The target is a bacterial DUF35 domain-containing protein.

Target sequence: MPRTVDDSLFTETPDGTALLGSRCDDCGAHTFPRQGGCPRCTGTAMADVALAREGTLWSFTVQGFRPKTPYRGPEEFAPYGVGYVELPGQLIVEARLTEHDPDRLEIGMPVRLEMIPFRVDEAGEPVLTFAFAPAGRS

Starting nanobody, numbered sequentially along the chain: EVQLVESGGGVVQPGGSLRLSCVASRIISNLLMMAWYRQTPGNQRDWLATIDLYGTTQYADSVKGRFTVSRDNAKNTVYLQMNSLRPEDTALYYCRDLRYDYWGQGTLVTVSS

Backbone model:
């Protein structure tokens, strides 16, 4: 089985690999990655949760495109070419997309988690990370 | 069925240059991460260079500074520019689609005086 960039980010479910996050038992906020404190209410009652493998495309950037935001310093950049995926009832995650043609992307479209190569290891074998792919027809 | 086709190999003198091409089938509509490897007889394939869909590159130490990987998305093609070639660069060169684990059939590079 290929290595991942960080095995602690993932868990296996009957439907495949999922992101492993936290849910606050006090207020219901979700996080990814897992963490011991709630970012919304500051509580510490955080439970592990397998996040949804399917969601909707909330926003995206494509090669050469950046959102217009106030400048906050010379090095404050989001990773180039990422999407923001809403997982239903949970949170919005930042992730790579397997589709980068802006004519094939649409806000609100269904997407599904896919493990993709991120780099190669010293033996020349892929090391995986997560991305989201358009869900539906091949 | 053939998903990747390398070309551009040949015979070149030490210190010379070659550019290899890897053309992907239209079935592979998004080249997410592509890589170059080479193989000499009796050895495993050695990884050389990787390029992702954003143009981010990674190189093996043995070729860093001499080899450059690039891509042309309109042509569904990845290139390997090889400069300052040495006899030890003689090998069969392969491209690989890391998402789908497809390999080309390879193109032979011979560096000989």
């Amino acid at each position: 089985m290929p290595r991942t960039v960080d095995d602690s980010l993932f868990t296996e479910t009957p439907d495949g690999t999922a992101l492993l996050g936290s849910r606050c038992d006090d207020c219901g906020a979700h996080t990814f990655p897992r963490q011991g404190g709630c970012p919304r209410c500051t509580g510490t009652a955080m439970a592990d949760v397998a996040l949804a493998r399917e969601g909707t495309l909330w926003s995206f950037t494509v090669q050469g495109f950046r959102p217009k935001t106030p400048y906050r310093g010379p090095e404050e950049f989001a990773p180039y070419g990422v999407g923001y995926v809403e997982l239903p009832g949970q949170l919005i995650v930042e992730a790579r997309l397997t589709e980068h043609d802006p004519d094939r992307l649409e806000i609100g479209m269904p997407v599904r988690l896919e493990m993709i190569p991120f780099r190669v290891d010293e033996a020349g074998e892929p090391v995986l990370t997560f991305a989201f792919a358009p869900a539906g027809r091949s | 069925e053939v998903q990747l086709v390398e070309s551009g190999g040949g015979v070149v003198q030490p210190g010379g240059s070659l550019r290899l091409s890897c053309v992907a089938s239209r079935i592979i509509s998004n080249l997410l991460m592509m890589a170059w490897y080479r193989q000499t007889p009796g050895n495993q394939r050695d990884w050389l260079a990787t390029i992702d869909l954003y143009g981010t590159t990674q190189y093996a130490d043995s070729v860093k500074g001499r080899f450059t990987v690039s891509r042309d998305n309109a042509k569904n093609t990845v290139y390997l520019q090889m400069n300052s070639l040495r006899p030890e660069d003689t090998a069969l060169y392969y491209c690989r689609d890391l998402r789908y684990d497809y390999w080309g059939q390879g193109t032979l590079v011979t560096v000989s005086s």

All structures and changes in binding described here are computed predictions; none has been measured.

## Candidate 1: positions 30, 53 and 98

With N30Y, L53T and L98I, the nanobody ranks far lower than the starting design, which is the first reference. There, Leu53 rests against target His100 and Leu98 against target Pro117, while Asn30 only grazes the surface. The candidate cannot be placed reliably, so the responsible mutation is unknown.

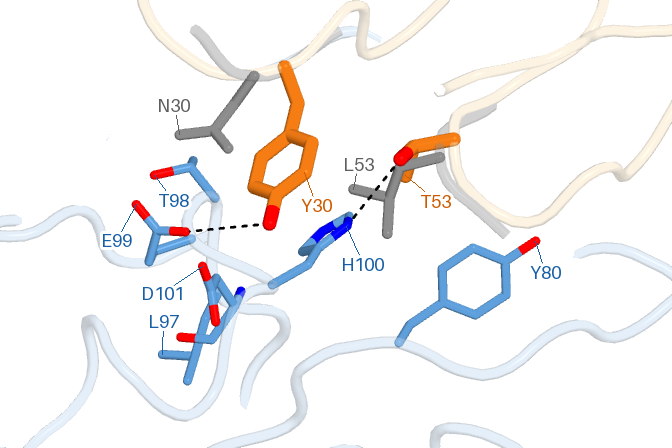
N30Y and L53T near target Thr98, Glu99 and His100, with old side chains gray, new ones orange and target residues blue. The close-ups each come from a single predicted structure, whose polar contacts are dashed; a bond that most other predictions lack is treated as absent in the text.

## Candidate 2: position 32

L32I is expected to help, and becomes the reference. Isoleucine keeps this CDR1 position against target Thr98 and Ile116 and also reaches Pro117. Shifting the branch point plausibly improves the fit to this largely nonpolar patch.

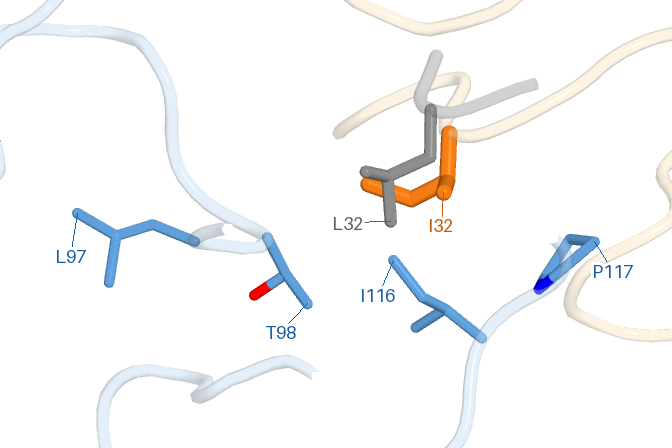
L32I beside target Thr98, Ile116 and Pro117.

## Candidate 3: positions 52, 53 and 96

D52P, L53P and R96N give a much poorer predicted binder, with no dependable pose. The mutations remove the charges behind the salt bridges from binder Asp52 to target Arg96 and from binder Arg96 to target Glu125. Consecutive prolines may also distort CDR2.

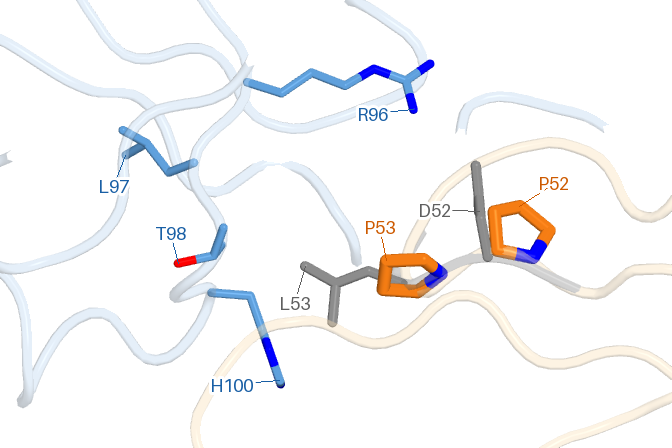
D52P and L53P, laid onto the earlier pose, near target Arg96 and His100.

## Candidate 4: positions 33 and 53

Predicted affinity is far lower with M33R and L53F. In the reference, Met33 lies along target Pro117, Phe118 and Arg119. An arginine there might repel Arg119, and phenylalanine might crowd target His100, but the candidate's placement is too uncertain to tell.

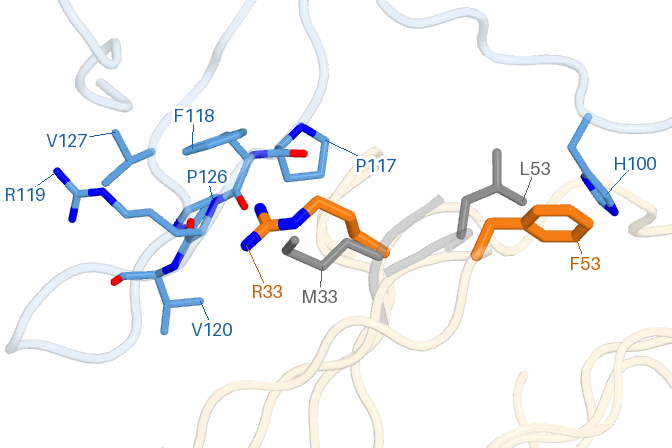
M33R and L53F, laid onto the earlier pose, near target His100, Phe118 and Arg119.

## Candidate 5: positions 33, 54 and 58

M33W, Y54E and Q58P are predicted to destabilize the complex greatly. The nanobody sits differently: Trp33 meets target Ile116 and Pro117, and residue 54 leaves target Tyr80 and Gly81 for Phe118. Proline cannot donate the hydrogen bond that Gln58 makes to the backbone of target Val120, and it finds no lasting contact.

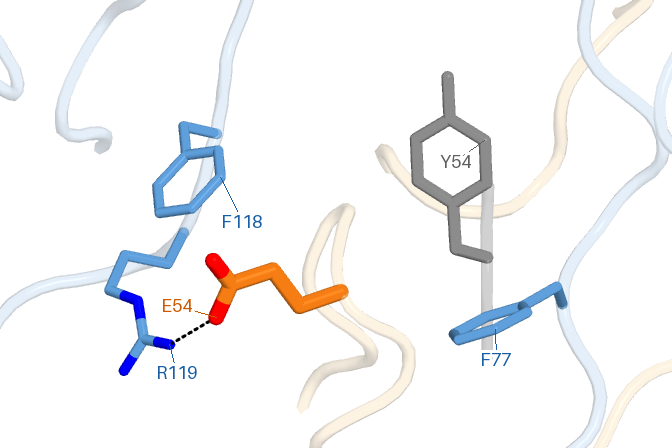
Y54E near target Phe77, Phe118 and Arg119, with the old binder laid onto the new pose.

## Candidate 6: positions 50 and 96

The pair T50N and R96E ranks far lower, and its position on the target is unresolved. Charge reversal would put an acid opposite target Glu125, while asparagine lacks the methyl group that may suit Thr50 to target Val120. Either could contribute.

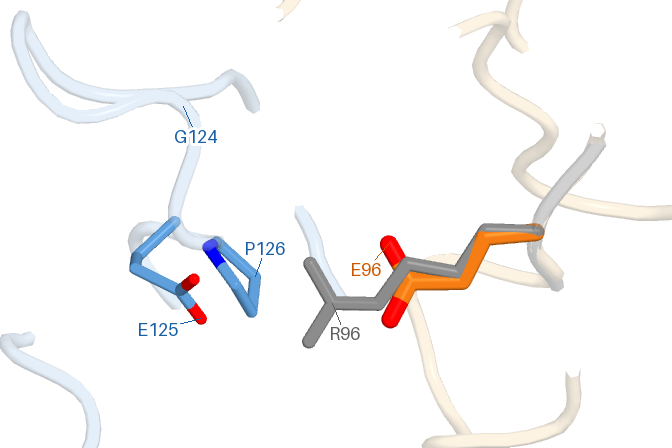
R96E, laid onto the earlier pose, beside target Glu125.

## Candidate 7: positions 30, 50 and 96

Together, N30Q, T50M and R96K are expected to hurt considerably. Asn30 in the reference hydrogen-bonds to target Glu99, His100 and the Thr98 backbone, an arrangement a longer amide may miss. Keeping a positive charge at binder position 96 is not enough in this combination, though without a trustworthy pose the cause stays open.

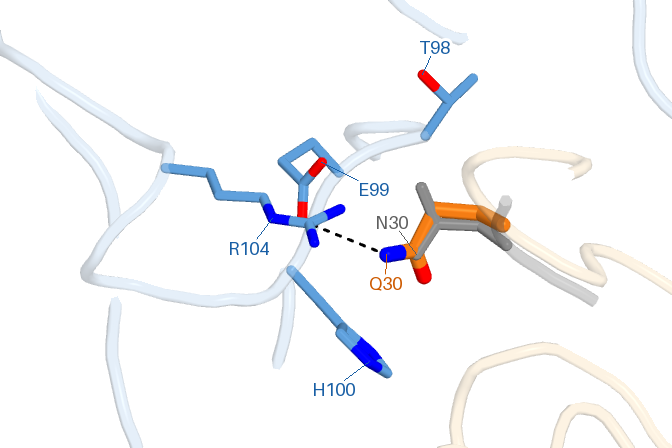
N30Q near target Thr98, Glu99 and His100.

## Candidate 8: positions 50 and 58

T50I with Q58L makes a far poorer predicted binder that has no settled placement. Both original residues engage target Val120, Thr50 by packing and Gln58 by a hydrogen bond to its backbone. Leucine cannot supply that bond, which suggests that a valine on the target does not necessarily call for purely hydrophobic partners.

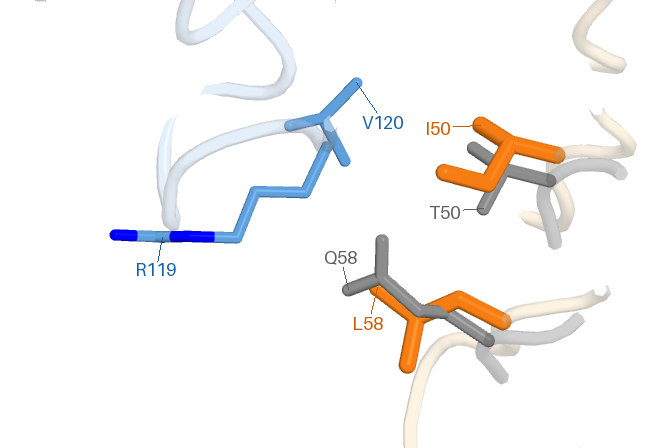
T50I and Q58L beside target Arg119 and Val120.

## Candidate 9: positions 99 and 100

R99K and Y100H are predicted to stabilize the complex, and both join L32I in the reference. Lys99 in CDR3 preserves the salt bridge to target Glu114 and lies against Ile116 and Pro117 instead of Thr98. Elsewhere, binder Leu53 gains contact with target Thr98 and binder Asn73 hydrogen-bonds to target His100, while Asn30 loses its bond to target Glu99. Binder residue 100 has no persistent target contact in either form, yet the gain cannot be assigned to lysine alone.

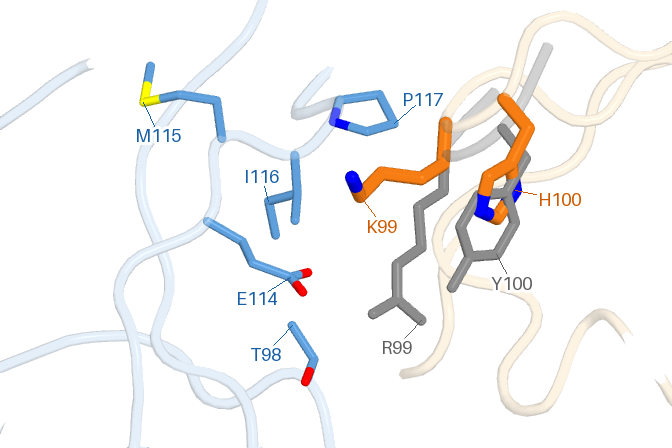
R99K and Y100H with target Glu114, Ile116 and Pro117.

## Candidate 10: position 52

On its own, D52W lowers predicted affinity sharply and leaves no reliable pose. Asp52 only brushes target Arg96 in this reference, so the bulk of tryptophan seems a likelier cause than the loss of a strong interaction.

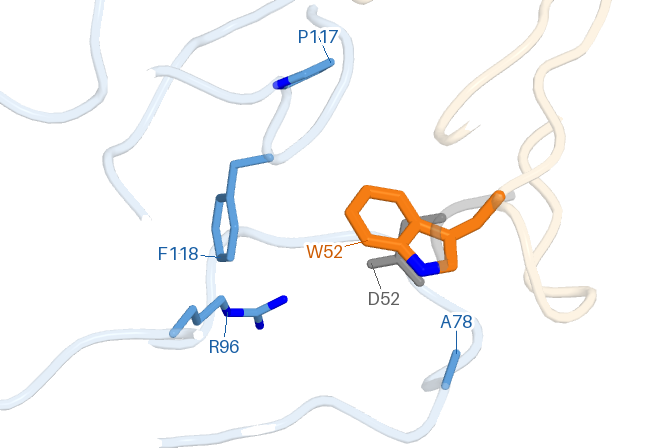
D52W near target Arg96, Pro117 and Phe118.

## Candidate 11: positions 50, 58 and 96

The candidate carrying T50W, Q58M and R96Y ranks far lower and cannot be positioned with confidence. Binder Arg96 normally bonds to the backbone of target Gly124 and pairs with Glu125, and tyrosine lacks its charge. Near target Val120, methionine forfeits glutamine's hydrogen-bond donor, and tryptophan may be too large.

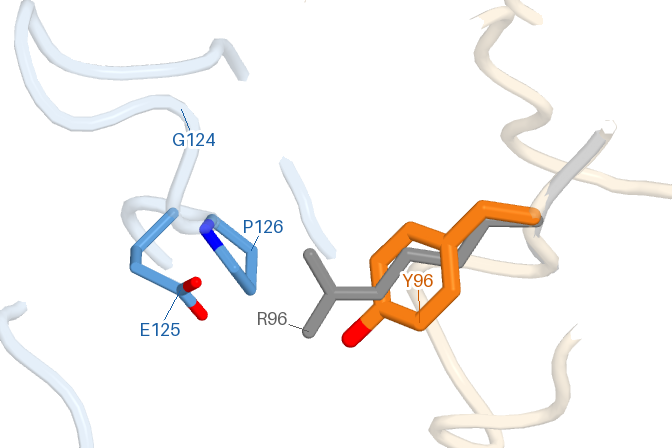
R96Y, laid onto the earlier pose, beside target Gly124 and Glu125.

## Candidate 12: positions 32, 53 and 99

I32L, L53I and K99R yield a better predicted binder, which becomes the reference. Positions 32 and 99 return to their starting residues: Leu32 gives up target Pro117, while Arg99 touches target Thr98 and Pro117 and keeps the bridge to Glu114. Ile53 contacts target His100 but not Thr98. Asn30 recovers its bond to target Glu99, whereas Tyr54 loses its bonds to the backbone of target Gly81 and Leu97. These mixed changes do not clearly explain the improvement.

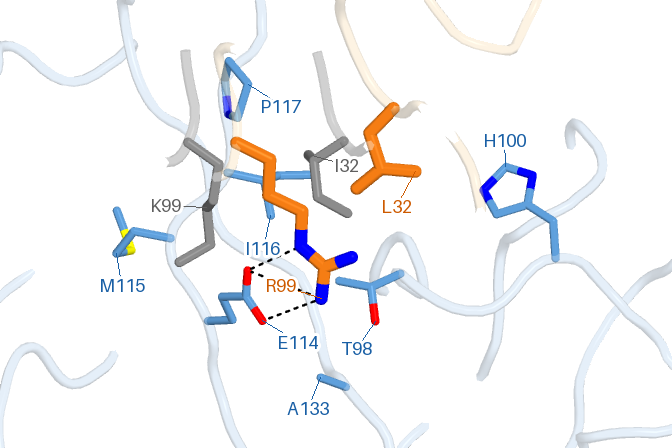
K99R and I32L near target Thr98, Glu114, Ile116 and Pro117.

## Candidate 13: position 54

Y54A is expected to hurt. Alanine still meets target Tyr80 but falls short of His100, and the bond from Asn30 to target Glu99 disappears. The tyrosine ring probably serves to span the two aromatic target residues.

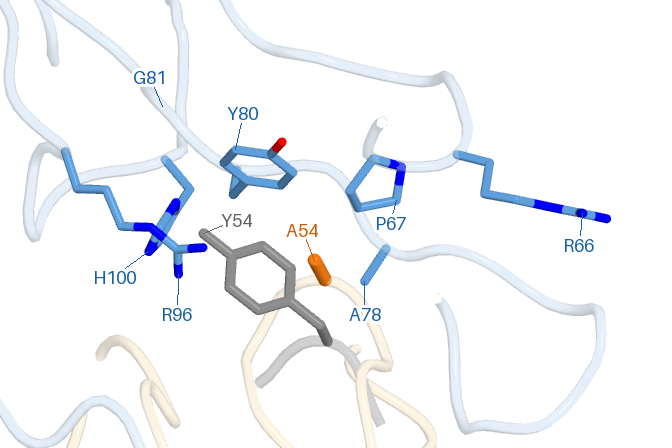
Y54A with target Tyr80 and His100.

## Candidate 14: position 99

Predicted affinity is much lower with R99L. Leucine retains contact with target Pro117 but loses Thr98 and the salt bridge to Glu114. Farther away, Asn30 releases target Glu99 and Tyr54 releases target His100. Since lysine is tolerated here, the missing positive charge is the likely cause.

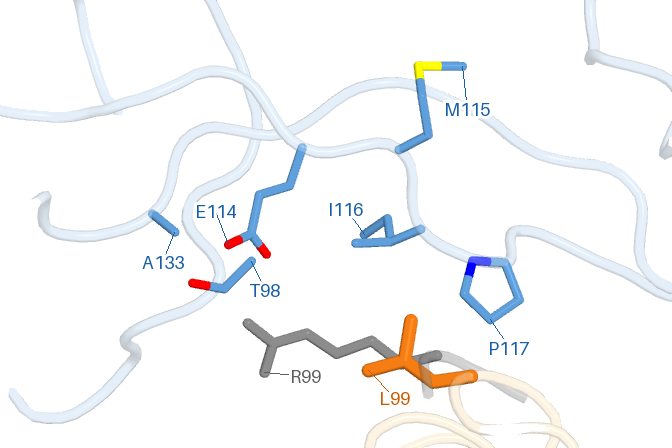
R99L beside target Thr98, Glu114 and Pro117.

## Candidate 15: positions 33 and 99

M33I and R99M are predicted to destabilize the complex markedly. Ile33 no longer reaches target Arg119, and Asn30 again loses target Glu99. Met99 lies against target Ile116 and Pro117, as lysine does, but cannot pair with Glu114. This fits a need for charge, although M33I may share responsibility.

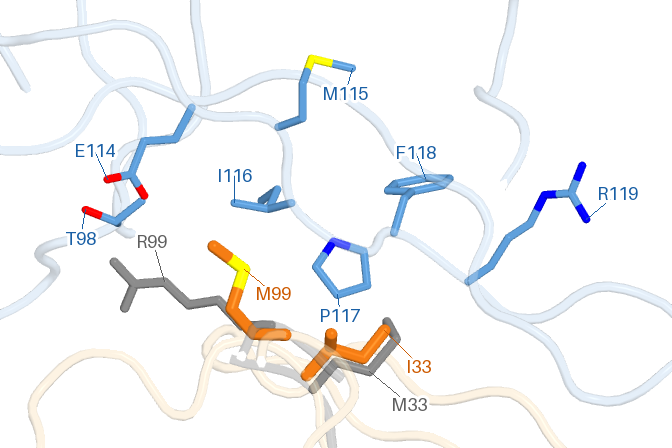
R99M and M33I near target Glu114, Pro117 and Arg119.

## Candidate 16: positions 30 and 54

With N30R and Y54H, the candidate ranks lower. Arg30 turns the hydrogen bond with target Glu99 into a salt bridge, but also approaches target Arg104, whose like charge may offset the benefit. His54, like alanine, keeps target Tyr80 and loses His100. The two effects cannot be separated.

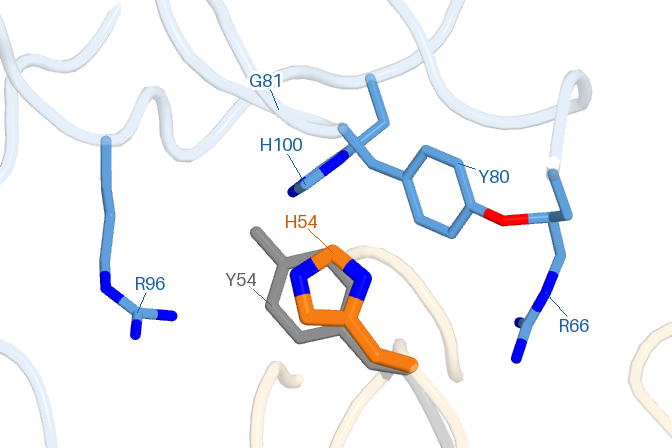
Y54H with target Tyr80 and His100.

## The final design and what the target favors

Candidate 12 is the best overall and a far better predicted binder than the starting nanobody. It differs from the start only by L53I and Y100H, neither of which is tested alone.

Final sequence: EVQLVESGGGVVQPGGSLRLSCVASRIISNLLMMAWYRQTPGNQRDWLATIDIYGTTQYADSVKGRFTVSRDNAKNTVYLQMNSLRPEDTALYYCRDLRHDYWGQGTLVTVSS

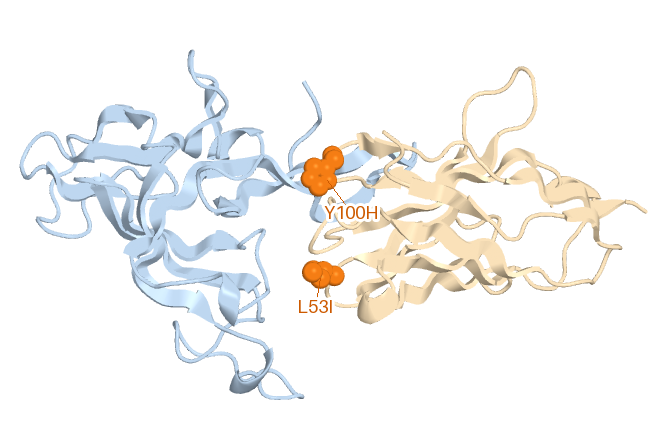
The final complex, with the target pale blue, the binder pale orange and the side chains changed by L53I and Y100H as orange spheres.

The predictions favor nonpolar packing supported by positive charges in CDR3. Binder Leu32, Met33 and Leu98 cover the target strand from Ile116 to Arg119, and isoleucine also serves at 32. Arginine or lysine at 99 pairs with target Glu114, and binder Arg96 pairs with target Glu125, though evidence for the latter comes only from combined mutations.

Around these, the favored design has Ile53 and Tyr54 against target His100, with the tyrosine also reaching Tyr80. The neutral amides Asn30 and Gln58 bond to target Glu99 and the Val120 backbone, respectively, and framework Tyr37 and Trp47 meet the target around Gly124. The predictions disfavor an uncharged residue at 99, tryptophan at 52 and a smaller side chain at 54. Less certainly, they also disfavor prolines in CDR2 and replacing binder Met33, Thr50, Gln58 or Arg96.